The target was an AMP-binding enzyme C-terminal domain-containing protein from Gammaproteobacteria, or possibly one domain of it. The site comprised a helical face, a neighbouring strand and the loops around them. The binder was a nanobody, numbered here sequentially along its chain, as is the target.

Target sequence: MQEHPAVLESGVVGLTDEHNLIKPVAYIVLKDGFTPSPELVLELQTFVRENTAPYKYPRRIEFVDALPKTATGKIQRFKLREM

Starting nanobody: QVQLQESGGGLVQPGGSLRLSCAASGDTSSISLMGWYRQAPGHQRELVAVKSSDDFERYTESVKGRFTISRDNARKMVYLQMNSLKPEDTAVYYCNALDMTRVPGYYDLDEYWGQGTQVTVSS

All structures and outcomes were computed, and none was measured experimentally.

Initially, the nanobody's CDR3 ran alongside the target's strand (Arg60 to Phe63), while CDR2 rested on the helix at Glu43 and Thr46. Every substitution below was in the nanobody, and the partners each residue touched belong to the target.

## Variant 1: positions 105 and 111

In CDR3, glycine 105 to leucine came with glutamate 111 to aspartate. Gly105 had grazed target Glu62 and Phe63, and Glu111 had formed salt bridges with Arg49 and Arg59. My read was a large gain in predicted affinity, making this the running best. Leu105 merely brushed Glu62, and the shorter Asp111 kept Arg49 but lost Arg59. These contacts did not explain the gain.

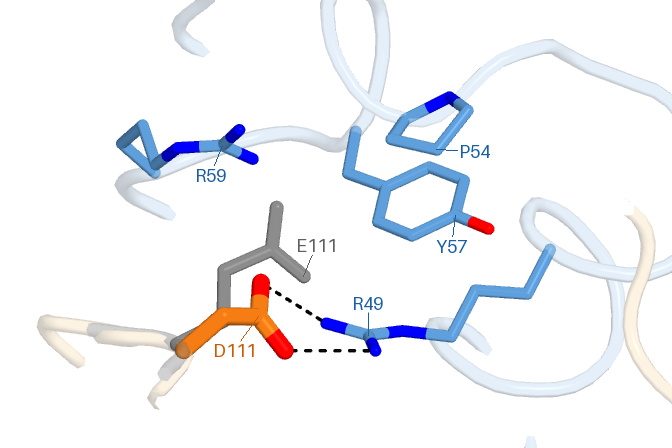
Glutamate 111 to aspartate near target Arg49 and Arg59, with the old side chain gray, the new one orange and target residues blue. Throughout, dashed lines are the polar contacts of just the one model drawn; some don't hold up in repeat predictions, and the text doesn't count them.

## Variant 2: positions 50 and 109

Valine 50 to glutamine, in CDR2, accompanied leucine 109 to isoleucine. Val50 had grazed target Thr46; Leu109 had packed against Val41, Gln45 and Ile61, its backbone hydrogen-bonded to Arg59. Relative to the running best, the pair greatly weakened the modelled association. Gln50 settled against Thr46, but Ile109 lost Val41, and binder Phe56 left Glu43. Isoleucine, branching nearer the backbone, may have fitted this hydrophobic patch poorly.

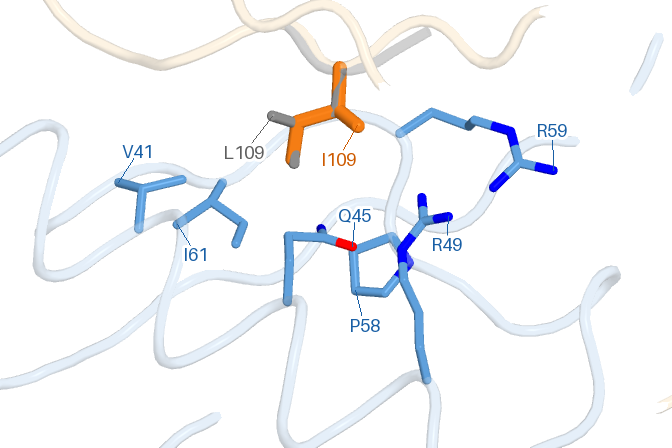
Leucine 109 to isoleucine beside target Val41, Gln45 and Ile61.

## Variant 3: positions 107 and 109

Tyrosine 107 to arginine was paired with leucine 109 to valine. Tyr107 had lain against target Pro38, Val41 and Phe63, its backbone bonded to Ile61, sharing Val41 with Leu109. Predicted affinity was far lower, and no reliable pose emerged. A charge and a shorter side chain plausibly suited this nonpolar surface badly.

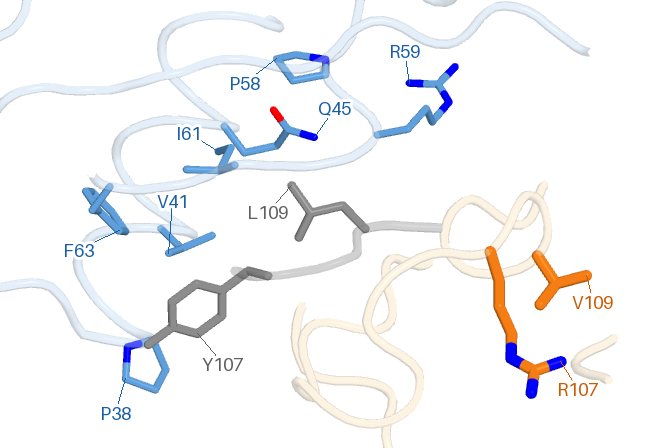
Tyrosine 107 to arginine and leucine 109 to valine, overlaid on the earlier pose near target Val41, Ile61 and Phe63.

## Variant 4: positions 50, 106 and 111

This combined valine 50 to histidine, tyrosine 106 to arginine and aspartate 111 to leucine. Val50 had skimmed target Thr46, Tyr106 had packed on Glu62 and Arg60, hydrogen-bonding to the latter, and Asp111 had paired with Arg49. The variant was predicted to be much less able to bind. His50 reached Thr46 and Arg49, but Arg106 put positive charge beside Arg60, and Leu111 traded the salt bridge for contact with Tyr57. Both electrostatic changes probably hurt.

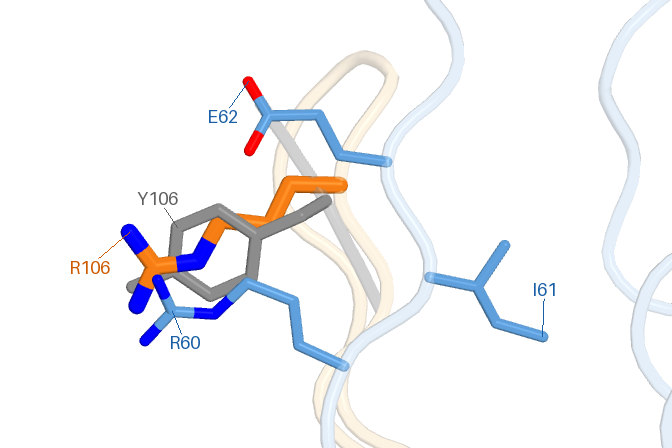
Tyrosine 106 to arginine beside target Arg60 and Glu62.

## Variant 5: positions 106 and 107

Tyrosine 106 to leucine and tyrosine 107 to phenylalanine altered the residues facing target Arg60 and Glu62, and Pro38, Val41 and Phe63, respectively. Together they were expected to lower affinity sharply. Leu106 kept its packing without the hydrogen bond, Phe107 added Ser37, and the pose shifted. With so much preserved, the cause was unclear.

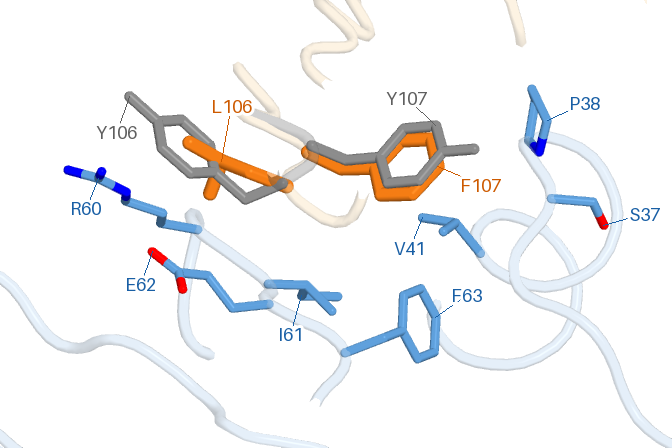
Tyrosine 106 to leucine and tyrosine 107 to phenylalanine near target Val41, Arg60, Glu62 and Phe63.

## Variant 6: positions 32, 56 and 107

Serine 32 to tyrosine, in CDR1, joined phenylalanine 56 to tyrosine and tyrosine 107 to histidine. Ser32 had touched target Leu42, Phe56 had covered Glu43 and Thr46, and Tyr107 had sat by Val41 and Phe63. This binder was predicted to bind far less avidly than the running best. It could not be placed with confidence; crowding at the helix or a more polar ring at 107 might have contributed.

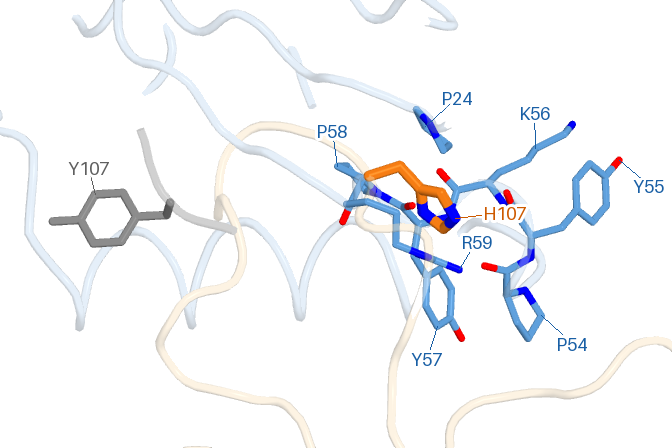
Tyrosine 107 to histidine, overlaid on the earlier pose, with target Pro54, Tyr57 and Arg59.

## Variant 7: positions 107 and 111

Tyrosine 107 to arginine came with aspartate 111 to alanine, changing the ring against target Phe63 and the acid against Arg49. I read the prediction as a large loss of affinity. No dependable pose was found, perhaps because hydrophobic packing and charge pairing were given up together.

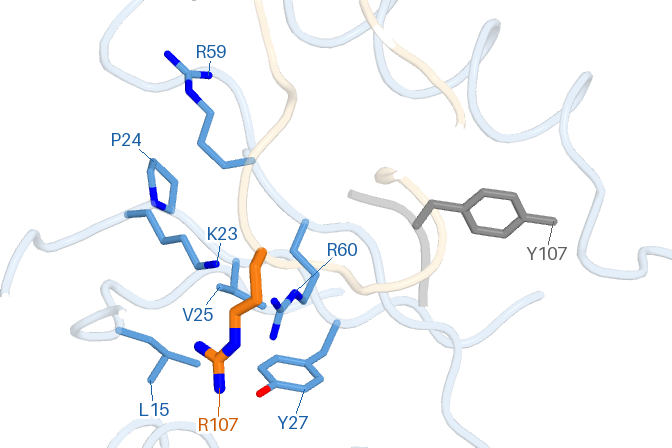
Tyrosine 107 to arginine, overlaid on the earlier pose, with target Tyr27, Arg59 and Arg60.

## Variant 8: positions 96, 105 and 111

The substitutions were asparagine 96 to aspartate, leucine 105 to tyrosine and aspartate 111 to glutamate. Asn96 had only skirted target Arg49, Asp111's partner, while Leu105 had brushed Glu62. The computed association weakened greatly. Asp96 and Glu111 both bridged to Arg49, Glu111 also met Tyr57, and Tyr105 grazed Glu62 and Phe63. Clustering acids around one arginine may have cost more in repulsion and desolvation than it returned.

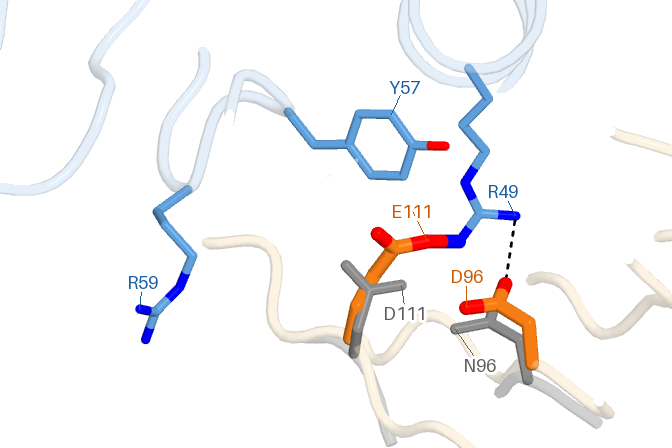
Aspartate 111 to glutamate and asparagine 96 to aspartate near target Arg49 and Tyr57.

## Variant 9: positions 96, 105 and 108

Asparagine 96 to glutamate accompanied leucine 105 to asparagine and aspartate 108 to tryptophan. Asn96 and Leu105 had lightly touched target Arg49 and Glu62, while Asp108 had formed a salt bridge with Arg60. Modelled affinity fell far below the running best. Glu96 paired with Arg49 and Asn105 stayed marginal, but Trp108 only skimmed Arg59 and Arg60, and binder Leu109 lost Val41. Leaving Arg60 without its counter-charge was a likely contributor.

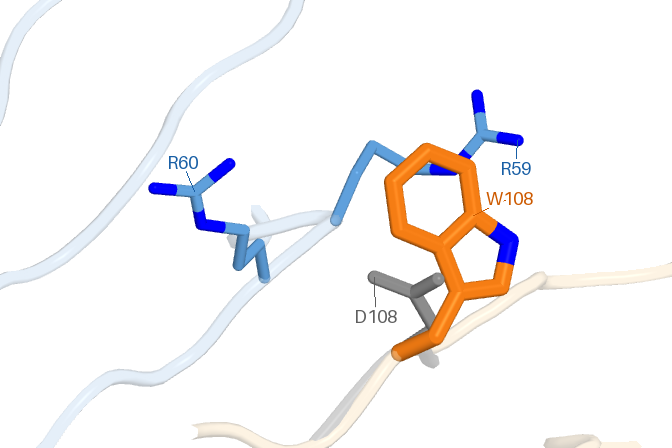
Aspartate 108 to tryptophan beside target Arg59 and Arg60.

## Variant 10: positions 107, 108 and 109

Tyrosine 107 to tryptophan, aspartate 108 to tyrosine and leucine 109 to isoleucine rewrote the stretch contacting target Val41, Arg60, Ile61 and Phe63. The result was predicted to be much less able to bind. Its pose was uncertain, but added bulk and the missing acid could both have disturbed the fit along the strand.

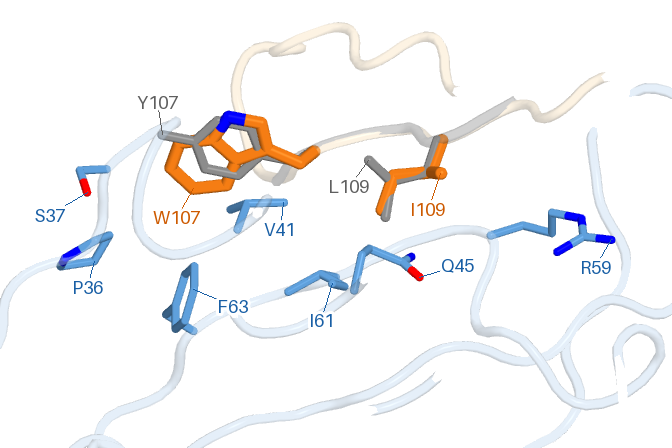
Tyrosine 107 to tryptophan and leucine 109 to isoleucine near target Val41, Ile61 and Phe63.

## Variant 11: positions 107 and 109

Tyrosine 107 to arginine and leucine 109 to methionine replaced the residues flanking target Val41. They were expected to reduce affinity severely, and no convincing pose appeared. Arg107 had now fared badly with different companions, suggesting that charge was unwelcome there, though it was never tested alone.

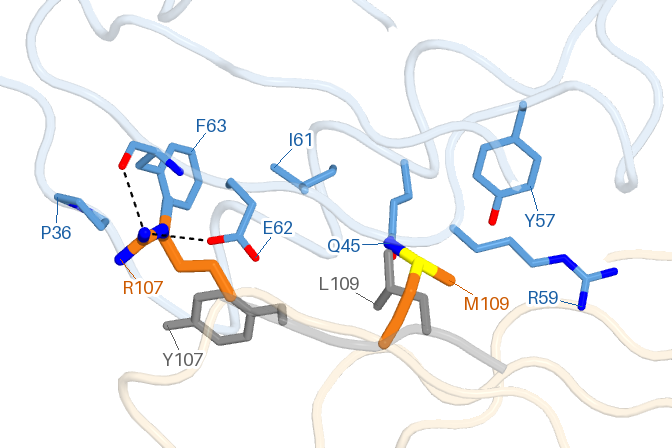
Tyrosine 107 to arginine and leucine 109 to methionine near target Gln45, Ile61 and Phe63.

## Variant 12: positions 52 and 107

Serine 52 to threonine, in CDR2, came with tyrosine 107 to phenylalanine. Ser52 had grazed target Leu42; Tyr107 had packed against Pro38, Val41 and Phe63. The modelled binder bound much less avidly. Both new residues kept those contacts, yet binder Phe56 lost Glu43 and Leu109 lost Val41. As in variant 5, the missing hydroxyl at 107 may have mattered, although no hydrogen bond to the target accounted for this.

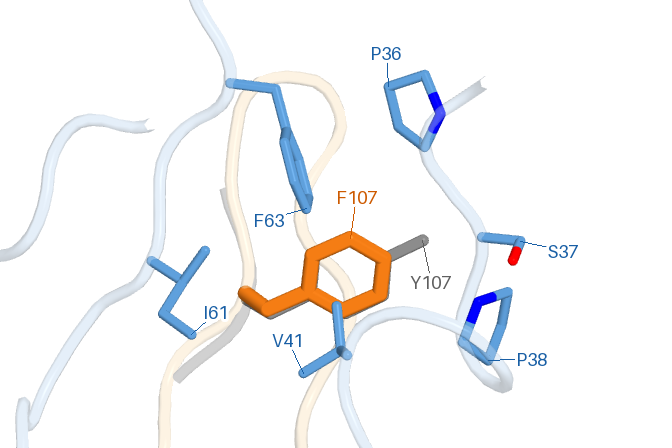
Tyrosine 107 to phenylalanine beside target Pro38, Val41 and Phe63.

## Variant 13: positions 96, 106 and 109

Asparagine 96 to glutamate joined tyrosine 106 to methionine and leucine 109 to lysine. The old residues had respectively skirted target Arg49, lain across Arg60 and Glu62, and packed against Val41, Gln45 and Ile61. My reading was a steep drop in predicted affinity. The pose was unresolved, with lysine a reasonable suspect, bringing positive charge to a hydrophobic patch near Arg59.

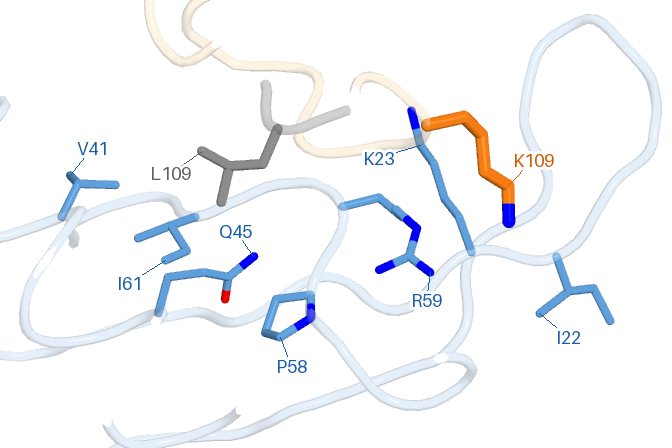
Leucine 109 to lysine, overlaid on the earlier pose near target Val41, Arg59 and Ile61.

## Variant 14: positions 106, 109 and 110

Here tyrosine 106 to isoleucine accompanied leucine 109 to phenylalanine and aspartate 110 to threonine. Tyr106 had hydrogen-bonded to target Arg60, Leu109 had contacted Val41, Gln45 and Ile61, and Asp110 had no steady partner. The predicted association strengthened, and this became the running best.

Ile106 packed on Arg60 and Glu62 without the hydrogen bond, and Thr110 stayed free. Phe109 covered Val41, Arg59, Arg60 and Ile61, retaining the backbone pairing. Binder Met100 left Val41, but Leu105 now packed against Pro36 and Phe63 and bonded to the Phe63 backbone. A fuller patch and longer strand pairing probably helped, though no single substitution could be credited.

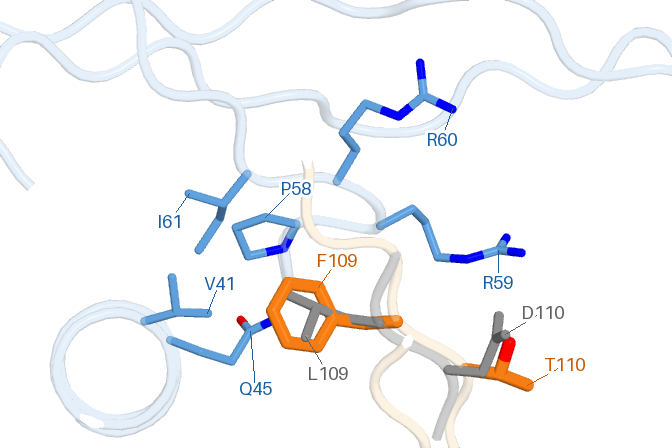
Leucine 109 to phenylalanine and aspartate 110 to threonine, with target Val41, Arg59, Arg60 and Ile61.

## Variant 15: positions 107, 108 and 109

Tyrosine 107 to glutamate, aspartate 108 to tryptophan and phenylalanine 109 to histidine changed the rings against target Val41 and the acid against Arg60. Computed affinity was far lower, with no trustworthy pose. The swap presumably inverted the needed pattern, offering polar groups to hydrophobic residues and a bulky ring to the arginine.

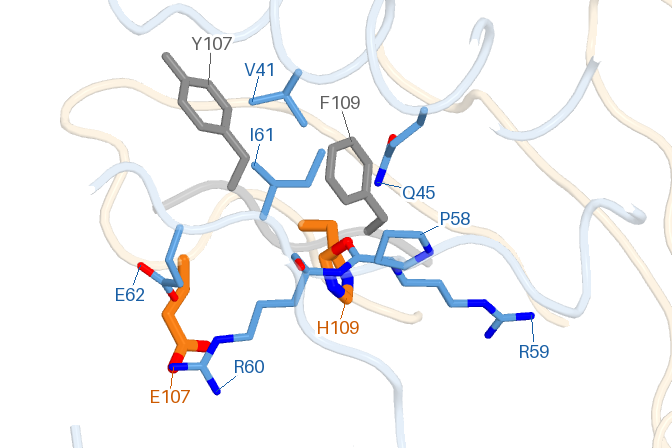
Phenylalanine 109 to histidine and tyrosine 107 to glutamate near target Val41, Arg60 and Ile61.

## Variant 16: positions 32 and 58

Serine 32 to alanine and arginine 58 to histidine altered residues resting on target Leu42 and Thr46, respectively. The variant was predicted to be about as able to bind, and the running best stood. Both contacts survived, and binder His58 and Thr60 gained hydrogen bonds to target Glu50. Such bonds may simply have replaced ones to water.

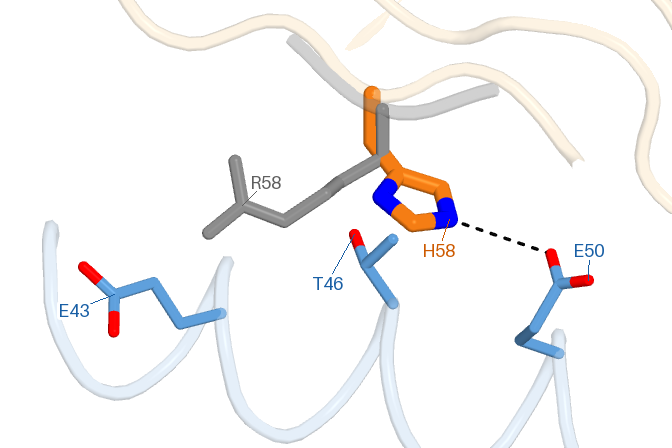
Arginine 58 to histidine beside target Thr46 and Glu50.

## Variant 17: positions 101 and 104

Threonine 101 to arginine and proline 104 to glycine changed CDR3 residues with no steady target contact. The pair was expected to raise affinity and became the running best. Neither new residue engaged the target, while binder Tyr107 lost Pro38 and Phe109 lost Arg60. The contacts offered no explanation; glycine might have let the loop settle more comfortably.

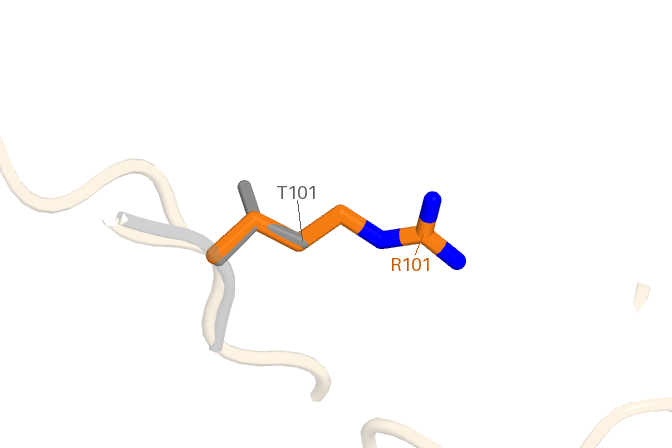
Threonine 101 to arginine, with no target residue close enough to draw.

## Variant 18: positions 32, 105 and 109

Serine 32 to alanine came with leucine 105 to glycine and phenylalanine 109 to leucine. Ser32 had touched target Leu42, Leu105 had held Pro36 and Phe63, and Phe109 had covered Val41, Arg59 and Ile61. Predicted binding was far less avid. Ala32 and Leu109 kept their contacts, Leu109 adding Gln45, but Gly105 lost its packing and backbone bond. Framework contacts with Arg49 and Tyr57 also disappeared, suggesting a wider loosening.

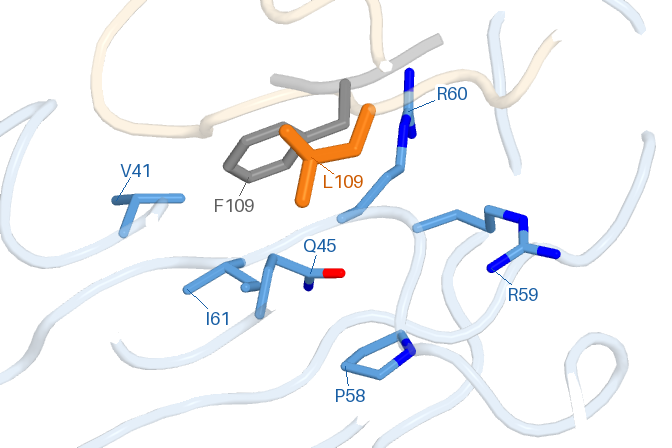
Phenylalanine 109 to leucine near target Val41, Gln45 and Ile61.

## Variant 19: positions 30, 105 and 109

Serine 30 to histidine, in CDR1, accompanied leucine 105 to glycine and phenylalanine 109 to leucine. Ser30 had no regular partner; the others had packed around target Phe63 and Val41, respectively. I read this as a loss in predicted affinity, milder than the previous one. His30 stayed free and Leu109 again added Gln45. Gly105 kept the Phe63 backbone bond but not the packing, which may explain a smaller yet persistent penalty.

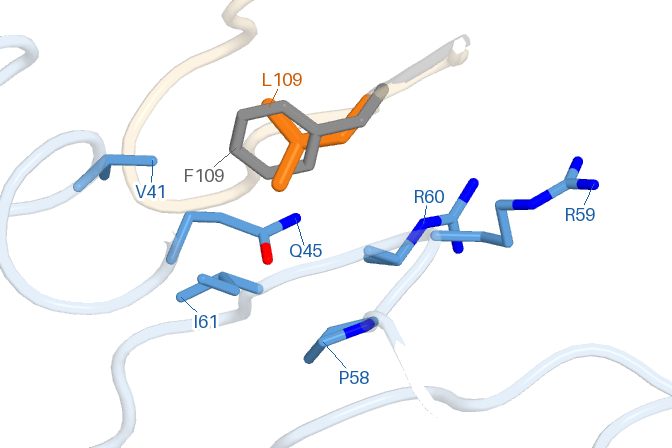
Phenylalanine 109 to leucine beside target Val41, Arg59 and Ile61.

## The overall best design

Variant 17 was the best, carrying Arg101, Gly104, Leu105, Ile106, Phe109, Thr110 and Asp111. Its interface was confidently modelled, and its predicted binding far exceeded that of the start.

Its sequence: QVQLQESGGGLVQPGGSLRLSCAASGDTSSISLMGWYRQAPGHQRELVAVKSSDDFERYTESVKGRFTISRDNARKMVYLQMNSLKPEDTAVYYCNALDMRRVGLIYDFTDYWGQGTQVTVSS

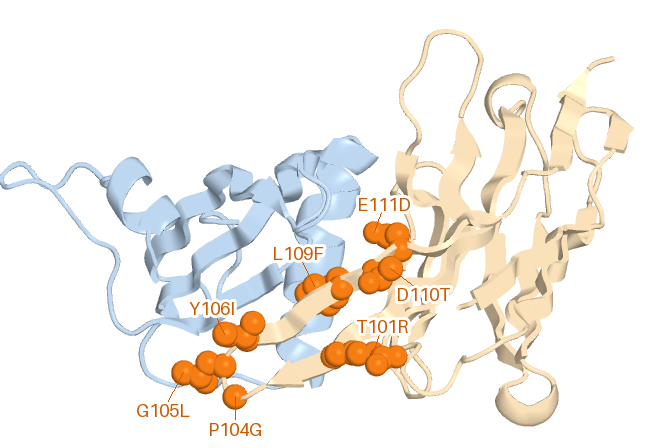
The whole final complex, with the target pale blue, the binder pale orange and side chains differing from the start as orange spheres.

## What this target wants

The predictions favored a CDR3 paired along the target's strand, with the backbones of binder residues 105, 107 and 109 bonded to Phe63, Ile61 and Arg59. Their side chains, leucine, tyrosine and phenylalanine, covered the hydrophobic surface of Pro36, Val41, Ile61 and Phe63. Every variant replacing Tyr107 fared much worse, though always with other substitutions. Isoleucine served at 106 without hydrogen-bonding to Arg60.

The models also favored aspartates at binder 108 and 111, facing target Arg60 and Arg49. Binder Phe56, Met100 and framework residues completed the interface along the helix and around Tyr57, and loop positions without contacts were worth varying.

They disfavored variants with charged or polar replacements at 107 and 109, isoleucine or valine at 109, positive charge at 106, bulky rings at 108, an extra acid at 96, or glycine restored at 105.